# Designing a minibinder against a SarA/SarZ/Rot-like regulator

The target is a SarA/SarZ/Rot-like helix-turn-helix transcriptional regulator from Mammaliicoccus sciuri, possibly just one domain of it. The site spans helices, strands and a loop, with many lysines and arginines around a few nonpolar residues.

Target sequence: MEVILTYESKRDIILQKIFESTNLKRTDIIILYLLKTNVDSKITLKKIREILFYIPPAEISMSLTKLHKKNYLAKTRASYDERTLIIDNIDFEKISYSIDICDDIIKSQLSIN

Starting 90-residue binder: QSLYDRLMKAQLPFIDRLIKEFTGQGLSEKEAVDEATKVFMKHMEFMKNVYNAVKGNMTAAEQEEVEDALDAVEDDIAQVLEEKAEAASQ

This is the structural model for those sequences.
């Protein structure tokens, strides 16, 4: 219970510190965690939206645009159907590095060793 | 209201009108969605060309907002069209 209350009191500070260190917002971080755990090297926007059903589609698409600009991933139209967006060339090393920074900030703010 | 929201509000009725126009010409729903997709993708190419012609009059922050909105709207409308095509095939 106290950990939950501590997180609630520090959520904005934690997200701000993560943004200052990584230039990543909350949805960016969630997508990077998803991509890190995905067993395939490719994933469609449709599949990402299905897994992240609790996030508005606009936020997912805007986040993918920003992650592409930051070189975490590539976006391509499928050769078999230009409507299908494929997330490819996922830089798992860059993702892991950013996630480790996020984890360190969270642990520091919540006083977890 | 964000630029993304304004663009989406314009594009959703536009693709619906395209589909209705093509079905009114006698195309099946699937064929109409396929043709509407081609028209929409050319429309997005045109919008990007217009943006590129005028972006020199914008700040870096304005350029980023427009680029992000155009990219995300294209992805999301393409996804809507994919879902419509899938539904029409069942």
């Amino acid at each position: 219970m106290e950990v939950i209350l501590t997180y609630e009191s520090k959520r904005d500070i934690i997200l701000q510190k993560i943004f200052e260190s990584t230039n990543l917002k909350r949805t960016d971080i969630i997508i990077l965690y998803l991509l890190k755990t995905n067993v395939d090297s490719k994933i469609t926007l449709k599949k990402i939206r299905e897994i992240l059903f609790y996030i508005p589609p606009a936020e997912i698409s805007m986040s993918l645009t920003k992650l592409h600009k930051k070189n975490y991933l590539a976006k391509t139209r499928a050769s078999y159907d230009e409507r299908t967006l494929i997330i490819d060339n996922i830089d798992f090393e860059k993702i892991s590095y950013s996630i480790d920074i996020c984890d360190d900030i969270i642990k520091s703010q919540l006083s977890i060793n | 209201q964000s630029l993304y929201d304004r663009l989406m509000k314009a594009q959703l009725p536009f693709i619906d009108r395209l589909i209705k126009e093509f079905t009114g010409q006698g195309l099946s729903e699937k064929e109409a969605v396929d043709e509407a997709t081609k028209v929409f993708m050319k429309h997005m190419e045109f919008m990007k060309n217009v943006y590129n012609a005028v972006k020199g009059n914008m700040t870096a922050a304005e350029q980023e907002e427009v680029e992000d909105a155009l990219d995300a709207v294209e992805d999301d409308i393409a996804q809507v069209l994919e879902e419509k095509a899938e539904a029409a095939s069942q």

Everything said here about structures and binding comes from computed predictions, with nothing measured. All swaps are in the binder, and each trial is made on, and compared with, the running best.

## The contact faces of binder helices 2 and 3

Trial 1 swaps M to F at position 41 and Q to L at position 79. M41, in helix 2, rests against target E82, and Q79, in helix 3, against target K46 and R49. Predicted binding is improved, and both swaps carry forward. F41 additionally reaches target R77, L79 adds target L45, and binder E74 gains a salt bridge to R77. Fuller nonpolar packing probably helps, though neither swap can be credited alone.

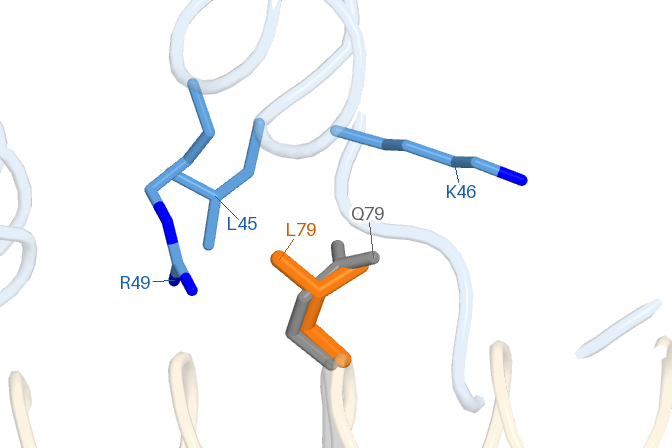
Q to L at position 79, with the old side chain gray, the new one orange, and target L45, K46 and R49 blue. Each close-up shows one of several predicted models, with close polar atoms joined by dashes; the description keeps to bonds found in a majority of the models.

Trial 2 makes two helix 3 swaps, E to L at position 64 and L to I at position 81. E64 pairs with target K69, while L81 touches target R83. The variant is predicted to bind more weakly. Both new residues keep those neighbours, but leucine cannot form a salt bridge, and binder D68 loses its bridge to target K66. Poorer charge pairing is a likely cause.

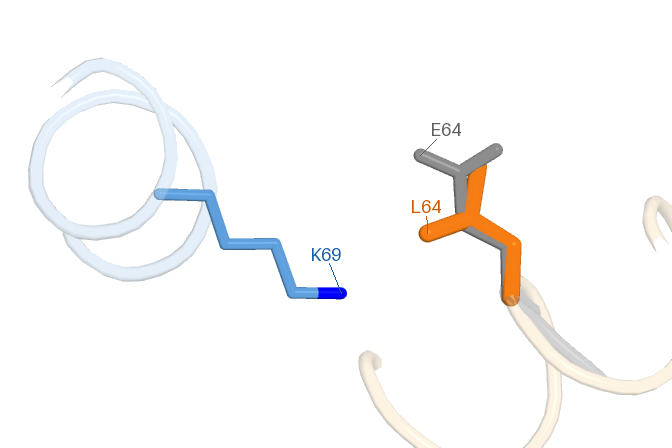
E to L at position 64, beside target K69.

Trial 3 combines A to L at positions 69 and 72 with L to F at position 79. A69 grazes target M62, A72 sits against target S61 and M62, and L79 covers target L45, K46 and R49. The modelled interface deteriorates. L69 finds no lasting partner, L72 gains none, and F79 loses L45. Binder D68 also parts from target M62, T65 and K66, suggesting that the added bulk displaces the helix.

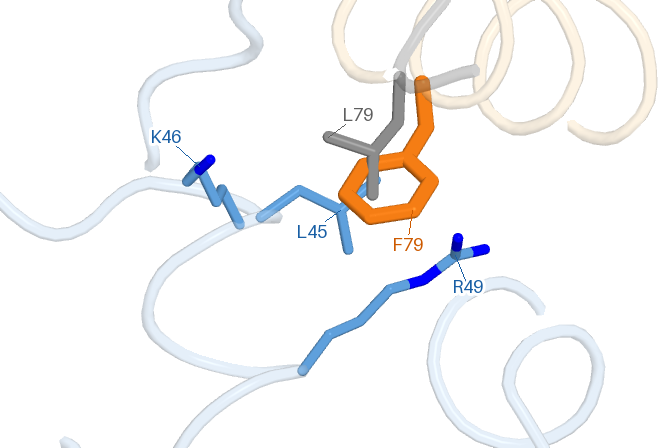
L to F at position 79, with target L45, K46 and R49.

## The acidic side of helix 3

Trial 4 swaps F to L at position 41, D to S at position 68 and E to D at position 82. F41 touches target R77 and E82. D68 bridges target K66 and K69 and lies against M62 and T65, while binder E82 touches target R83 and hydrogen-bonds to T84. Predicted binding is greatly reduced. L41 loses R77, S68 hardly reaches the target, and D82 loses T84 while sitting near the like-charged target D81. Binder D71 also loses its bonds to target T65 and K75. The loss of so much polar anchoring probably contributes.

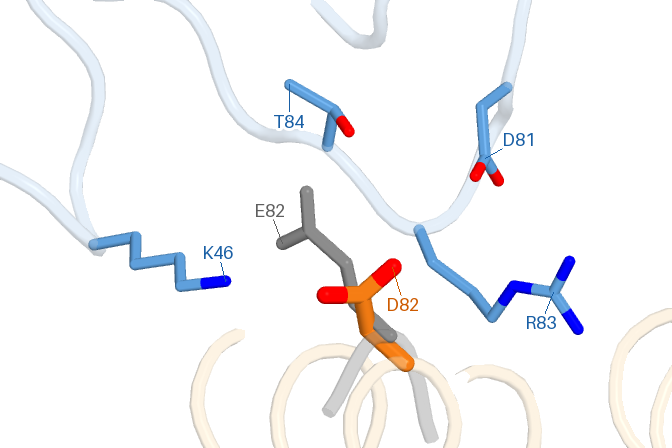
E to D at position 82, with target K46, D81, R83 and T84.

Trial 5 tries E to K at position 74, D to E at position 76 and E to Y at position 82. On the target, E74 pairs with R77, D76 bonds to R49 and S61, and binder E82 bonds to T84. The set is predicted to be very damaging. K74 faces the positive R77, E76 keeps R49 but loses S61, and Y82 trades T84 for target K46, which loses its bridge to binder E86. Repulsion and missing hydrogen bonds plausibly add up.

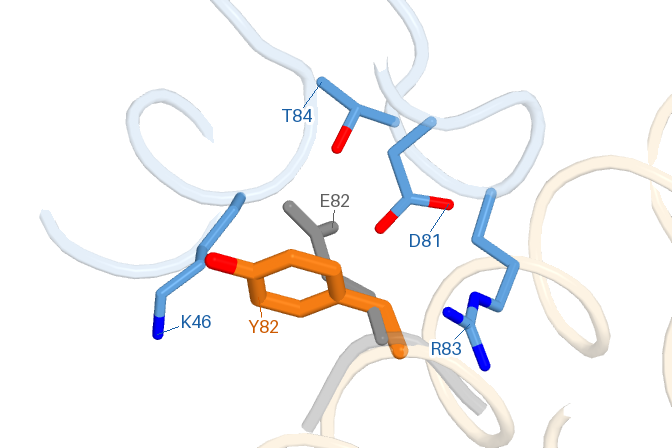
E to Y at position 82, near target K46, D81, R83 and T84.

Trial 6 swaps D to E at position 71, D to V at position 76 and L to K at position 81. D71 bonds to target T65 and K75, D76 bonds to target R49 and S61, and L81 leans on target R83. This design is predicted to bind much more weakly. E71 keeps only K75, V76 shifts to target P57 and A58, and K81 stays against R83, which loses its bridge to binder D34. New contacts with target K66 and K69 apparently cannot replace the lost polar bonds.

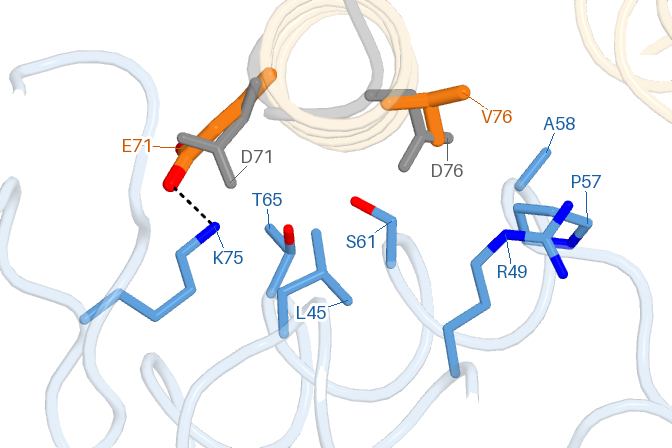
D to V at position 76 and D to E at position 71, with target R49, P57, A58, S61, T65 and K75.

Trial 7 brings Y to F at position 4, D to Y at position 75 and A to E at position 85. Y4, in helix 1, touches target A58, D75 bridges target K75 and R77 beside L85, and A85 grazes target R83. The modelled interface deteriorates sharply. F4 keeps A58 and E85 settles against R83, while Y75 touches K75 and L85 without either salt bridge. Removing the charge between two basic residues is the likeliest explanation, although that swap is not isolated.

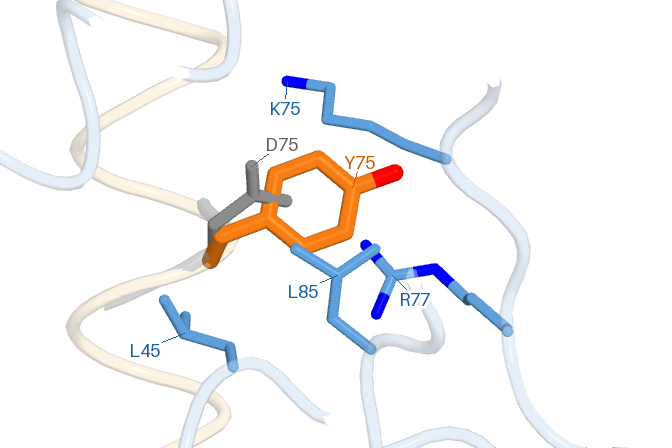
D to Y at position 75, with target L45, K75, R77 and L85.

## Outside the contact face

Trial 8 swaps I to V at position 15, E to A at position 35 and E to Q at position 62, one in each helix. None of the old residues touches the target consistently. The combination is predicted to be advantageous and becomes the running best. The new residues also stay clear, so contacts do not explain the gain.

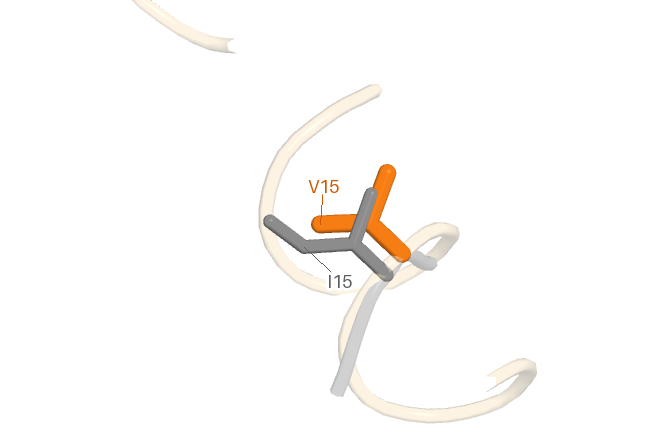
I to V at position 15, with no target residue near enough to draw.

Trial 9 swaps K to S at position 9 in helix 1, V to Q at position 50 in helix 2 and M to F at position 58 in a loop. All three lack a regular target partner. The result is predicted to bind more tightly, and these swaps carry forward too. The replacements make no lasting contact, and binder E67 even loses its bridge to target K69, leaving the improvement unexplained.

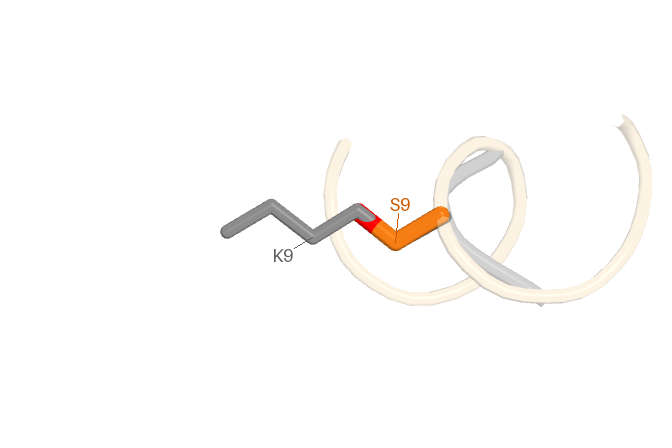
K to S at position 9, with no target residue within drawing range.

## Around target L45 and the R83 loop

Trial 10 swaps F to M at position 41 and L to E at position 79. F41 lies against target R77 and E82, and L79 against target L45, K46 and R49. Predicted binding is reduced. M41 loses R77, and E79 loses L45 without bridging either basic neighbour. Binder K38 and D71 lose polar bonds too. Position 79 may favor nonpolar packing despite the positive charges nearby.

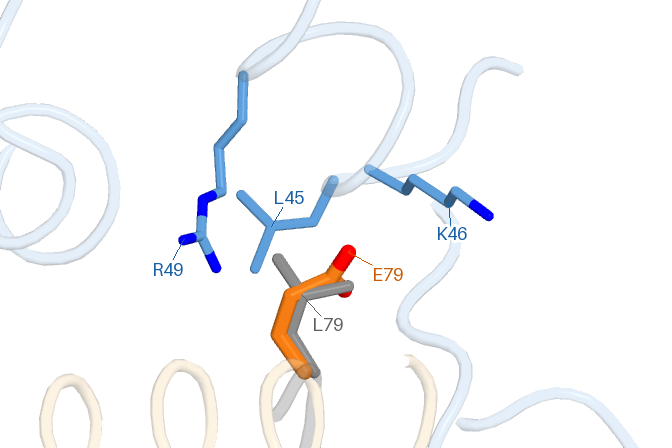
L to E at position 79, among target L45, K46 and R49.

Trial 11 joins F to L at position 41 with E to K at positions 64 and 86. F41 touches target R77 and E82, E64 now pairs with target K66, and E86 with target K46. Together they are predicted to be highly damaging. L41 keeps only target E82, K64 disengages, and K86 confronts K46. Binder D68 and D71 each lose a salt bridge as well. Reversing charges against such a basic surface probably accounts for much of this.

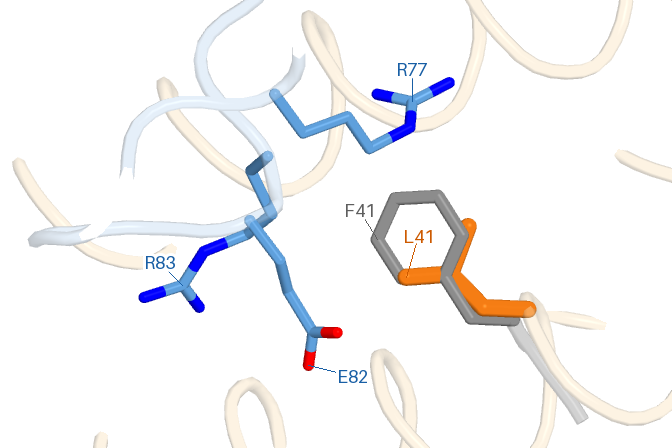
F to L at position 41, beside target R77, E82 and R83.

Trial 12 swaps A to E at position 78 and A to Q at position 85. A78 nestles against target R83, which A85 only brushes. Predicted binding is greatly reduced. The binder can no longer be placed reliably, so its new contacts are unknown. One possibility is that position 78 has too little room for glutamate.

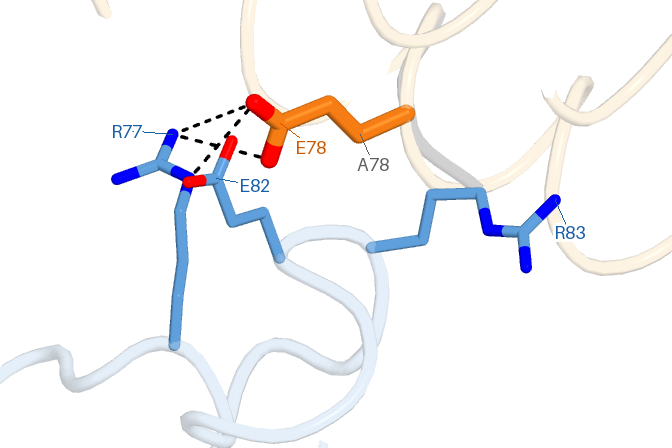
A to E at position 78, with target R77, E82 and R83.

Trial 13 tries F to Y at position 41 and L to F at position 79. F41 meets target R77 and E82, and L79 meets target L45, K46 and R49. Predicted binding is essentially unchanged, and the running best stays. Y41 gives up R77 but hydrogen-bonds to the backbone of target E82, perhaps an even trade. F79 keeps all of leucine's partners here, which suggests that phenylalanine alone does not explain trial 3.

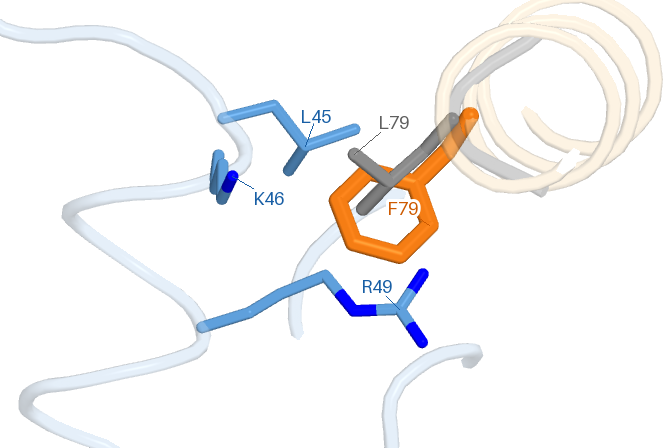
L to F at position 79, beside target L45, K46 and R49.

Trial 14 swaps L to W at position 79 and E to W at position 82. L79 covers target L45, K46 and R49, while binder E82 engages target R83 and T84. The variant is predicted to bind more weakly. W79 loses L45, and W82 leaves T84 for K46, whose bridge to binder E86 disappears. The large rings may crowd this corner.

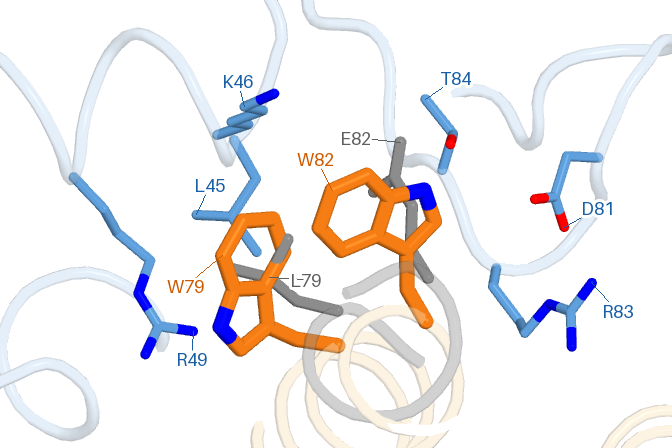
L to W at position 79 and E to W at position 82, with target L45, K46, R49, R83 and T84.

## Polar contacts across the site

Trial 15 swaps E to A at position 64 and D to G at position 76. E64 pairs with target K66, and D76 bonds to target R49 and S61. The modelled interface deteriorates. A64 merely skims target K69, as G76 does S61. The missing polar bonds are a likely cause, and glycine may also loosen the helix.

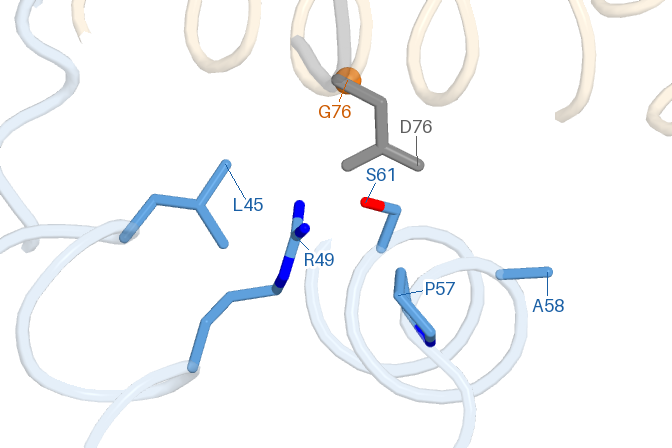
D to G at position 76, with target R49, P57, A58 and S61.

Trial 16 combines D to L at position 34, L to E at position 81 and E to R at position 82. All three old residues contact target R83, D34 through a salt bridge, and binder E82 also bonds to target T84. This design is predicted to bind far more weakly. L34 and E81 scarcely reach R83. R82 keeps its contacts and pairs with target D81, but sits near the positive target K46. Binder T37 and K38 lose bonds to the target loop, so helix 2 plausibly loses much of its hold.

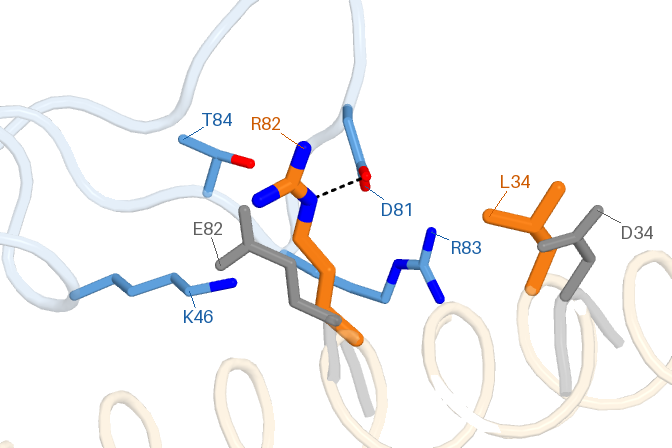
E to R at position 82 and D to L at position 34, with target K46, D81, R83 and T84.

## The whole interface

The overall best is the design from trial 9, carrying S9, V15, A35, F41, Q50, F58, Q62 and L79. It is predicted to bind much more tightly than the start, with a confidently modelled interface.

Final sequence: QSLYDRLMSAQLPFVDRLIKEFTGQGLSEKEAVDAATKVFFKHMEFMKNQYNAVKGNFTAAQQEEVEDALDAVEDDIALVLEEKAEAASQ

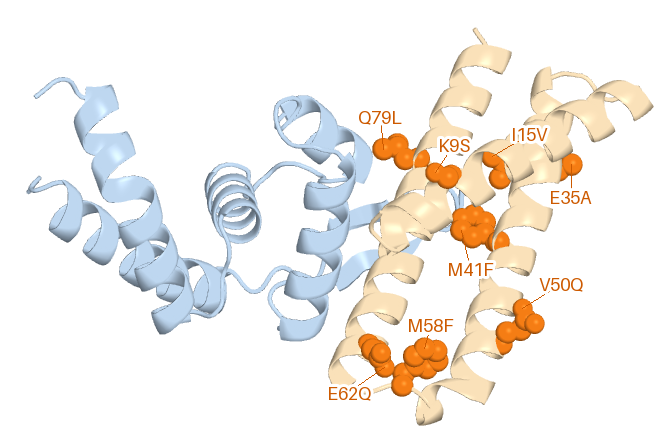
The final complex, with the target pale blue, the binder pale orange and side chains that differ from the start as orange spheres.

The predictions favor an acidic helix 3. Binder E64, D68, D71, E74, D75, D76 and E86 pair with target lysines and arginines. Length appears to matter as well as charge: binder D71, D76 and E82 hydrogen-bond to target T65, S61 and T84 respectively, and each bond is absent in the variant carrying the other acid.

They also favor enclosing the target's R83 loop with binder D34, T37, K38, a small A78 and a nonpolar L81. An aromatic residue suits position 41, and leucine, or possibly phenylalanine, at position 79 reaches target L45.

Because the swaps come in groups, rules for single positions are inferences. With that caution, the predictions favor avoiding positive residues in place of the interface acids, uncharged residues at 34, 68, 75 and 76, added bulk around 69, 72 and 78, glutamate or tryptophan at 79, and aromatic rings at 82.